Engineer: The target is the bacterial preprotein translocase subunit TatB: MVTIDARGLSCPIPVLKTKQAVKNKEKDLEIISDNNASMENILKYLRAEGYNFAVTEVEDDYIIKAKG

The starting antibody Fv is: VH: QVQLVQSGSELKKPGASVKVSCKASEYTFTSYGINWVKQAPGQGFEWMGWINRRTGKPTYAQGFTGRFVFSLDTSVSTAYLQISSLKAEDTATYYCANEDFFGLDYWGQGTTVTVSS VL: DVVMTQTPPSLPVNPGEPASISCRSSQSNSKNIRYIFIHWYLQKPGQSPQLLIYKESNRDSGVPDRFSGSGSGTDFTLKISWVEAEDVGVYFCSQTYGLYDTFGGGTKLEIK

A model of the two together, with the target as the first chain:
Amino acid sequence: MVTIDARGLSCPIPVLKTKQAVKNKEKDLEIISDNNASMENILKYLRAEGYNFAVTEVEDDYIIKAKG
Amino acid sequence: QVQLVQSGSELKKPGASVKVSCKASEYTFTSYGINWVKQAPGQGFEWMGWINRRTGKPTYAQGFTGRFVFSLDTSVSTAYLQISSLKAEDTATYYCANEDFFGLDYWGQGTTVTVSS
Amino acid sequence: DVVMTQTPPSLPVNPGEPASISCRSSQSNSKNIRYIFIHWYLQKPGQSPQLLIYKESNRDSGVPDRFSGSGSGTDFTLKISWVEAEDVGVYFCSQTYGLYDTFGGGTKLEIK
């Protein structure tokens, strides 16, 4: 499993880091986001690439767990 | 503007097969794919699943993992639903619908498949 | 499996009255519900379904502002501030979670 900490990063960096992991053929991803817009853009990308996912909110962060 | 045009309605006998087509009128096949939805007479909708346009990978809802096959022919912007070993309970109108992350925004006109002896 | 429970199954209303339709998700983890997407559809008599509301509260293009969507967690509501004759048909909610969608059972709205 690969963990991507995208907190404090501005658009489009959180999605670009997610794209890189997908291009590297990582099947199990965890992405940590600190805002709704980045989280939704990551989910949009993951769905387009055929990854299933679940999101958990922990305090003010979003934890995205995805499987390809 | 995406428009989905489905093949004509069909009358079939039990045990036969049917293949429903769903053609996009423009080359903009959706970013995500085509969903298939079943509506039996007088009933609500059952989401059957979808086929991802980018990967070609189908996802089937539970209950639709056997006799149902989704496929794509991107050269003609057409998605297909094939149902084998038809049963009476397969009598329904089948819709294809476009998905771009914000719900099923464009729907085909529906294809009625009637299965009777 | 995720189940969408939609109520009521039938909704007779007088013209000009408000109407309200509810959907409840069977998700066991309430935090996951925040990032499911709830959509609402209308199938008018003899027509294909049409999208009314996407992502809980956003009206699709051309949908009158008397339609509104709301809700969070597991409970979601479509409201019609007043019903017109053209609103008759069957209303469906849907839930998108990951790669999967689930429809509610539908609500047939009729004029009394």
């Amino acid at each position: 499993m690969v963990t991507i900490d995208a907190r404090g990063l501005s658009c489009p960096i959180p999605v670009l880091k997610t794209k890189q992991a997908v291009k590297n053929k990582e099947k199990d991803l965890e992405i940590i986001s600190d805002n709704n817009a980045s989280m939704e853009n990551i989910l949009k990308y993951l769905r387009a690439e055929g990854y299933n996912f679940a999101v958990t909110e922990v305090e003010d962060d979003y934890i995205i767990k995805a499987k390809g | 503007q995406v428009q989905l045009v489905q093949s004509g309605s069909e009358l079939k006998k039990p045990g036969a097969s049917v293949k429903v087509s769903c053609k996009a009128s423009e080359y903009t096949f959706t970013s995500y794919g085509i969903n298939w939805v079943k509506q039996a007479p007088g009933q609500g909708f059952e989401w059957m699943g979808w086929i991802n346009r980018r990967t070609g990978k189908p996802t089937y809802a539970q209950g639709f993992t056997g006799r149902f096959v989704f496929s794509l022919d991107t050269s003609v912007s057409t998605a297909y639903l094939q149902i084998s070993s038809l049963k009476a309970e397969d009598t329904a109108t089948y819709y294809c619908a476009n998905e771009d992350f914000f719900g099923l925004d464009y729907w085909g006109q529906g294809t009625t498949v009637t299965v009777s002896s | 499996d995720v189940v969408m429970t939609q109520t009521p199954p039938s909704l007779p209303v007088n013209p000009g009255e408000p109407a309200s339709i509810s959907c409840r998700s069977s998700q066991s983890n309430s935090k996951n519900i925040r990032y499911i997407f709830i959509h609402w559809y209308l199938q008018k008599p003899g027509q294909s379904p049409q999208l009314l509301i996407y992502k809980e509260s956003n009206r699709d293009s051309g949908v009158p502002d008397r339609f509104s969507g709301s809700g969070s967690g597991t409970d979601f509501t479509l409201k019609i501030s007043w019903v017109e004759a053209e609103d008759v048909g069957v209303y469906f909610c849907s839930q998108t979670y990951g790669l999967y969608d689930t429809f509610g059972g539908g609500t047939k709205l009729e004029i009394k």

Analyst: Every structure and binding effect here is computed, not measured, and reflects how a structure prediction model rates the interface.

Engineer: Numbering each chain sequentially, with H: for heavy, L: for light and no prefix for the target, what does L:Y35V do?

Analyst: L:Tyr35, in CDR-L1, lies against Met39, Val55 and Tyr62. With valine, predicted binding is improved, and this candidate becomes the parent. Valine makes no lasting contact here, so the gain may come from removing a bulky ring.

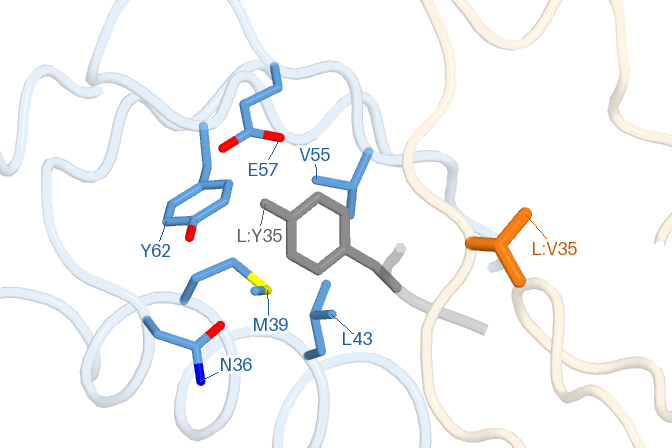
L:Y35V near Met39, Val55 and Tyr62, with the old side chain gray, the new one orange and target residues blue. Here and below, any dashes link polar atoms that lie close in one sampled model; the text goes by what most predictions agree on, which may be fewer bonds.

Engineer: What about H:K57I with L:G98S?

Analyst: H:Lys57 has no stable contact, while the backbone of L:Gly98, in CDR-L3, hydrogen-bonds to Arg47. The pair ranks worse and is dropped. No reliable pose emerges to explain why.

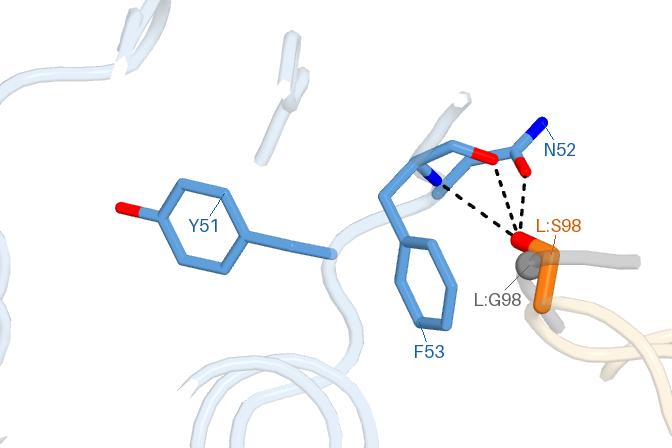
L:G98S beside Tyr51, Asn52 and Phe53.

Engineer: And L:G98S with H:T30R?

Analyst: H:Thr30 makes no consistent contact, and L:Gly98 has its Arg47 bond. Predicted affinity is lower, so the parent stays. H:Arg30 finds no partner, while L:Ser98 keeps that bond, adds hydrogen bonds to Asn52 and the Phe53 backbone, and rests on Phe53. These contacts don't explain the decline.

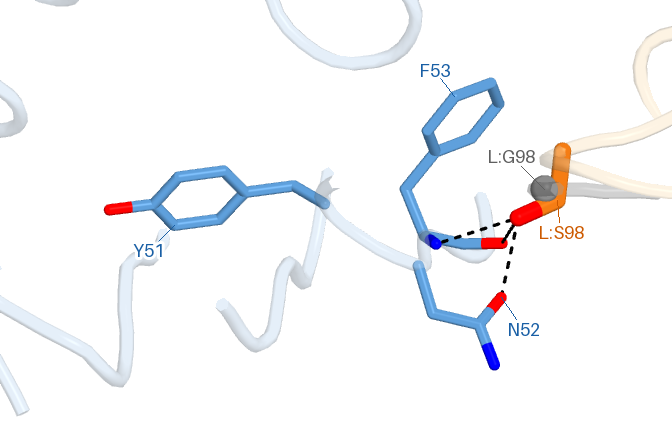
L:G98S with Tyr51, Asn52 and Phe53.

Engineer: How do L:R34T and L:K55R fare?

Analyst: L:Arg34 pairs backbones with Val55 and packs against it, forms a salt bridge with Glu57 and hydrogen-bonds to Tyr62. L:Lys55 bridges to Glu40. The candidate is inferior by the score and is set aside. L:Arg55 keeps its bridge, but L:Thr34 only grazes Val55, so losing the long, charged L:Arg34 is the likelier cause.

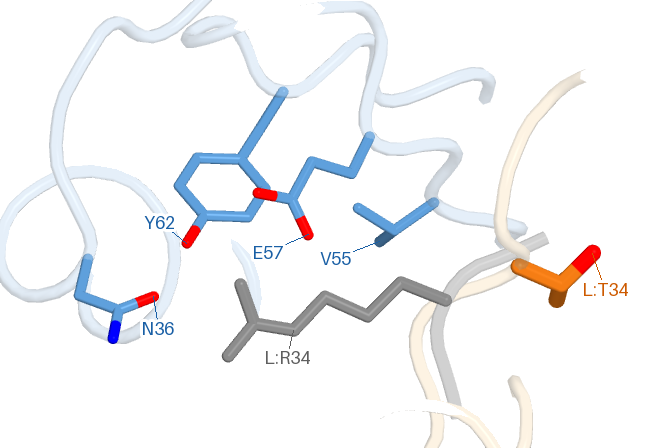
L:R34T near Val55, Glu57 and Tyr62.

Engineer: What does L:D101T do alone?

Analyst: L:Asp101 forms a salt bridge with Arg47. Predicted binding is essentially unchanged, and the parent is retained. Threonine makes no steady contact; elsewhere H:Thr55 meets Glu49 and L:Phe37 leaves Glu40. The bridge seems dispensable, perhaps because H:Glu99 also pairs with Arg47.

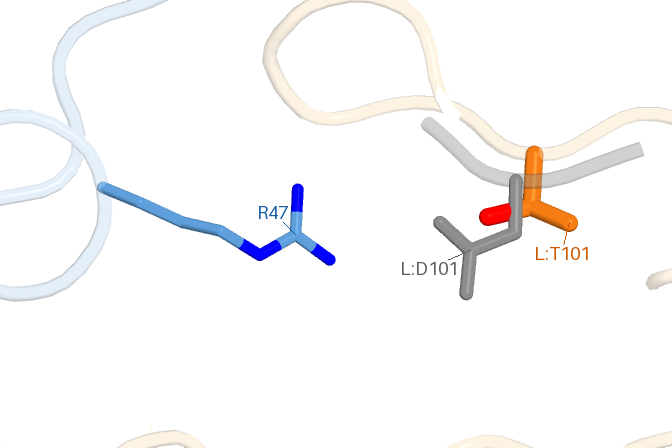
L:D101T beside Arg47.

Engineer: Suppose we combine H:Y32H, L:G98R and L:L99I?

Analyst: H:Tyr32 rests on Lys44 and Ala48, and L:Gly98 bonds to Arg47. L:Leu99 covers Arg47, Gly50, Tyr51 and Asn52, with a backbone bond to Asn52. This ranks far worse and is discarded. The pose is uncertain, though arginine near Arg47 could bring repulsion, and isoleucine's branching could disturb the fit.

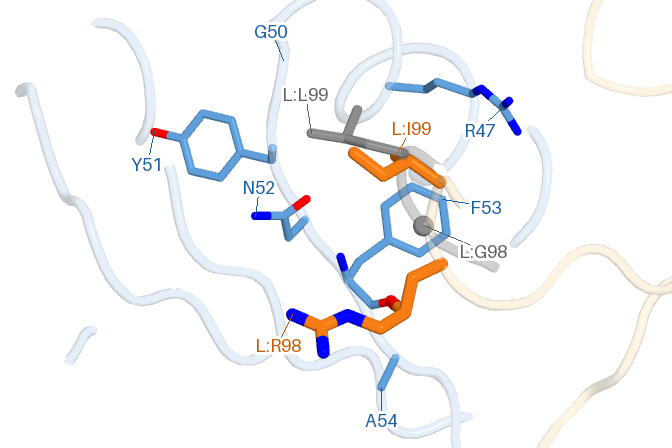
L:L99I and L:G98R near Arg47 and the stretch from Gly50 to Ala54.

Engineer: What about H:F101L, L:R34K and L:Y97L?

Analyst: H:Phe101, in CDR-H3, packs against Leu43 and Lys44; L:Arg34 holds Val55, Glu57 and Tyr62; L:Tyr97 lies on Ala54. The candidate is expected to be a much weaker binder, so the parent stands. Without a dependable pose, I can't apportion the loss, even though each swap preserves charge or hydrophobicity.

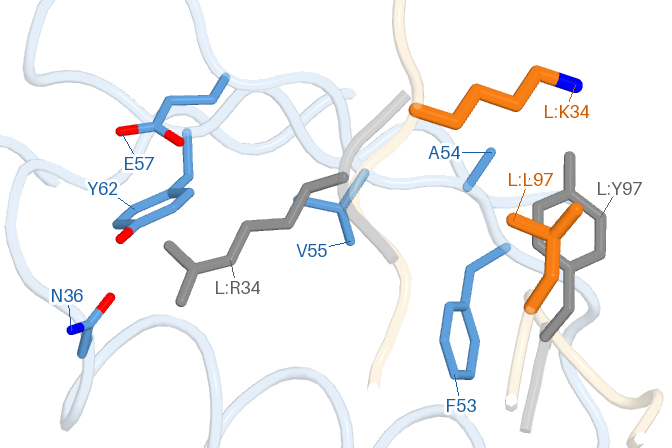
L:R34K and L:Y97L near Ala54, Val55, Glu57 and Tyr62.

Engineer: And H:Y32Q, L:Y100N and L:D101W?

Analyst: H:Tyr32 sits on Lys44 and Ala48, L:Tyr100 brushes Arg47 and Asn52, and L:Asp101 bridges to Arg47. Predicted binding is reduced, and none is kept. H:Gln32 bonds to the Lys44 backbone and touches Arg47, but L:Asn100 has no stable contact, L:Trp101 hardly reaches Arg47, and L:Leu99 stops packing on it. Looser enclosure of Arg47 may contribute.

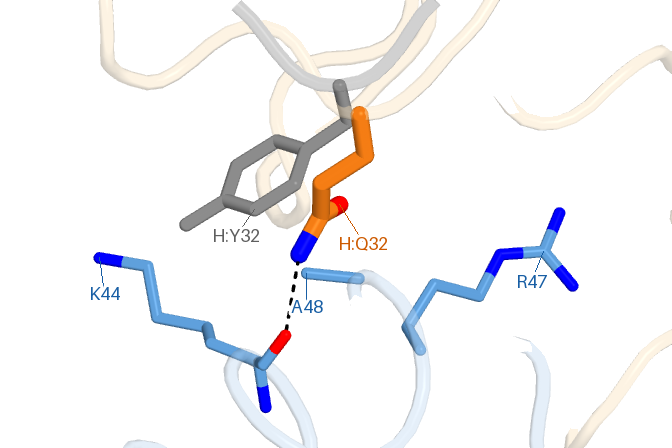
H:Y32Q beside Lys44, Arg47 and Ala48.

Engineer: How about H:Y32R, L:K31R and L:Y97W?

Analyst: H:Tyr32 meets Lys44 and Ala48, L:Lys31 skims Glu57, and L:Tyr97 contacts Ala54. Predicted affinity is much lower, leaving the parent in place. The model settles on no convincing pose. An arginine facing Lys44 and Arg47 might be repelled, but that mutation isn't isolated.

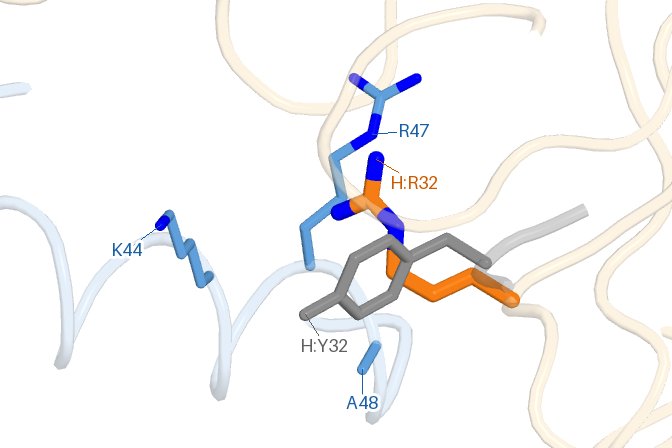
H:Y32R near Lys44, Arg47 and Ala48.

Engineer: What happens with H:G33L and H:F101D?

Analyst: H:Gly33, in CDR-H1, has no regular contact, and H:Phe101 lies on Leu43 and Lys44. The pair is superior by the score and becomes the parent. H:Leu33 packs on Arg47 and Ala48, while H:Asp101 forms a salt bridge with Lys44, despite nearby Glu40. H:Glu99 and L:Leu99 gain Arg47 contacts, as H:Tyr32 loses Lys44 and H:Asn52 loses its Arg47 bond. Filling space and pairing charges could both help.

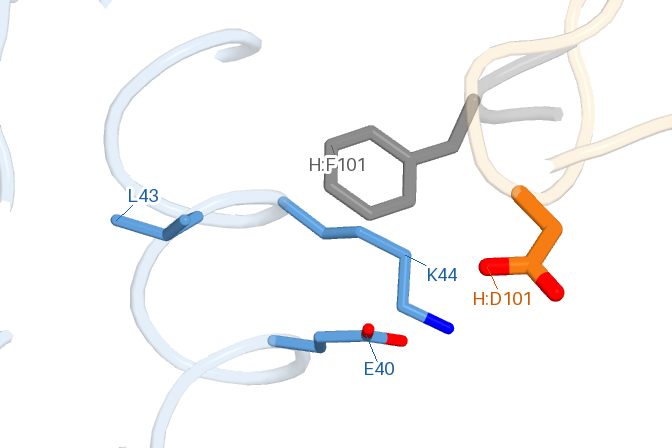
H:F101D among Glu40, Leu43 and Lys44.

Engineer: Does L:N29P matter?

Analyst: L:Asn29, in CDR-L1, doesn't steadily engage the target. The candidate ranks about level and isn't adopted. Proline makes no contact either, which probably explains the indifference.

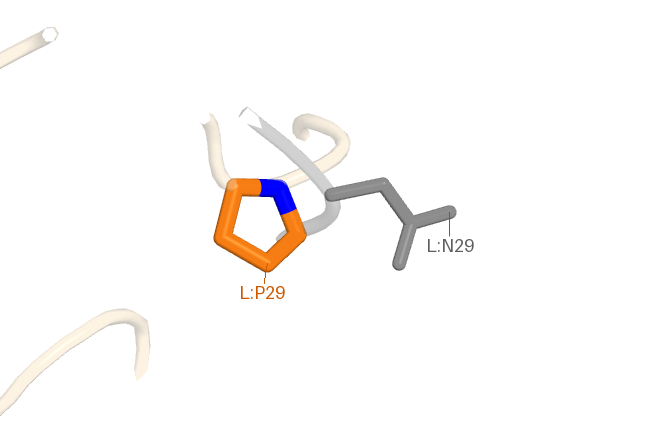
L:N29P, with no target residue near enough to draw.

Engineer: What about L:L99T with L:D101W?

Analyst: L:Leu99 spans Arg47, Gly50, Tyr51 and Asn52, with backbone bonds to Arg47 and Asn52, and L:Asp101 bridges to Arg47. Predicted binding is sharply reduced, so both are dropped. L:Thr99 merely brushes Arg47, Asn52 and Phe53, and L:Trp101 just grazes Arg47. Since the bridge was dispensable earlier, I suspect the lost leucine packing, though tryptophan's bulk may also hurt.

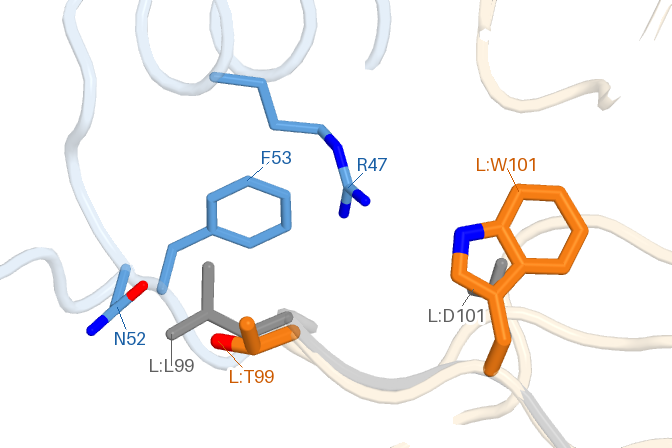
L:L99T and L:D101W near Arg47, Asn52 and Phe53, with the old binder overlaid on the new pose.

Engineer: And H:K57I, L:I33V and L:G98S?

Analyst: H:Lys57 now bonds to the Glu49 backbone, L:Ile33 lightly touches Val55, and L:Gly98 bonds to Arg47. Predicted affinity is about the same, and the parent stays. L:Ser98 keeps the Arg47 bond and adds a hydrogen bond and packing with Phe53, L:Thr96 reaches Arg47, and L:Val33 skims Val55 and Thr56. Losing the Glu49 bond and the bridge from L:Arg34 to Glu57 may offset this.

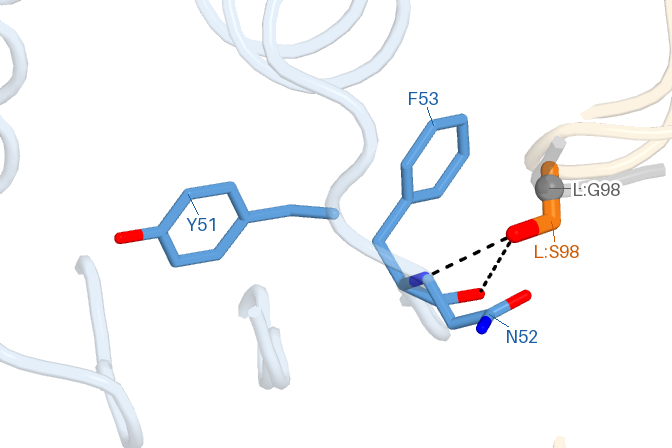
L:G98S next to Tyr51, Asn52 and Phe53.

Engineer: How do H:N52M, L:N32H and L:G98I compare?

Analyst: H:Asn52 bonds to the Ala48 backbone, L:Asn32 rests on Thr56, and L:Gly98 bonds to Arg47. They rank far worse and are discarded. H:Met52 only packs on Ala48, L:His32 pairs backbones with Glu57, and L:Ile98 keeps its bond while pressing on Asn52 and Phe53. H:Glu99 and L:Leu99 lose Arg47 contacts, and L:Arg34 loses its bridge. Hydrophobic bulk may suit these polar spots poorly.

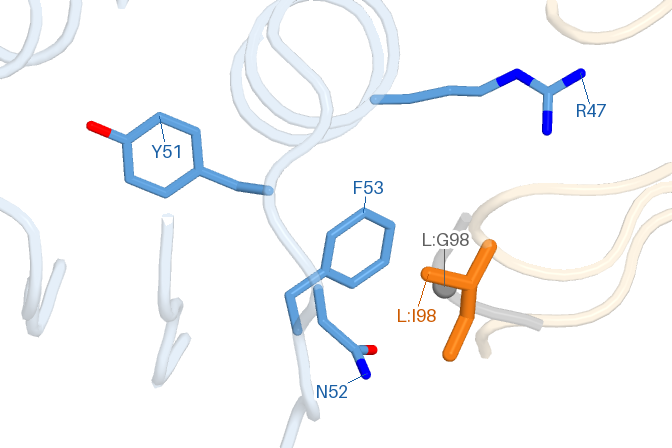
L:G98I near Arg47, Tyr51, Asn52 and Phe53.

Engineer: What about L:G98S, L:Y100W and L:D101T?

Analyst: L:Gly98 bonds to Arg47, L:Tyr100 lightly touches Arg47 and Asn52, and L:Asp101 bridges to Arg47. This is expected to be a stronger binder and becomes the parent. L:Ser98 keeps its bond, hydrogen-bonds to Asn52 and the Phe53 backbone, and packs on Phe53. L:Trp100 lies against Asn52, and L:Thr101 grazes Arg47. L:Thr96 gains Arg47 packing as H:Glu99 loses it, and L:Arg34 loses its bridge. The broader ring may help serine grip this strand, but earlier serine combinations gave no gain, so credit belongs to the set.

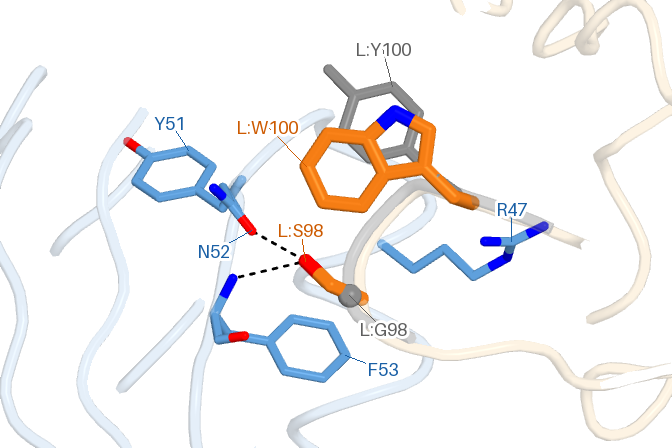
L:G98S and L:Y100W beside Arg47, Tyr51, Asn52 and Phe53.

Engineer: Which design is best overall?

Analyst: That last candidate, carrying H:G33L, H:F101D, L:Y35V, L:G98S, L:Y100W and L:D101T. It ranks far better than the start, with a moderately confident predicted interface: VH: QVQLVQSGSELKKPGASVKVSCKASEYTFTSYLINWVKQAPGQGFEWMGWINRRTGKPTYAQGFTGRFVFSLDTSVSTAYLQISSLKAEDTATYYCANEDDFGLDYWGQGTTVTVSS VL: DVVMTQTPPSLPVNPGEPASISCRSSQSNSKNIRVIFIHWYLQKPGQSPQLLIYKESNRDSGVPDRFSGSGSGTDFTLKISWVEAEDVGVYFCSQTYSLWTTFGGGTKLEIK

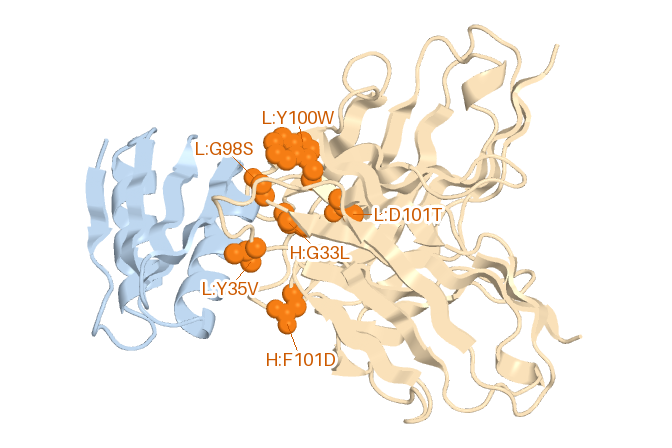
The final complex, target pale blue and binder pale orange, with side chains that differ from the start as orange spheres.

Engineer: What does this target want from a binder?

Analyst: The predictions favor surrounding Arg47, on the target's helix, with hydrophobic side chains from H:Leu33, H:Trp50, H:Phe102 and L:Leu99, plus a salt bridge from H:Glu99. Nearby charges take opposite partners: H:Asp101 for Lys44 and L:Lys55 for Glu40. Compact L:Val35 suits Met39, Leu43 and Val55, which it reaches in the final model. Along Asn52 and Phe53, small, polar L:Ser98 with aromatic L:Trp100 is favored.

Judging from combined mutations, avoid bulk at L:98, tryptophan at L:101, and replacing L:Leu99, L:Arg34, L:Tyr97, H:Tyr32 or the hydrogen-bonding H:Asn52. Extra contacts alone don't guarantee better predicted binding.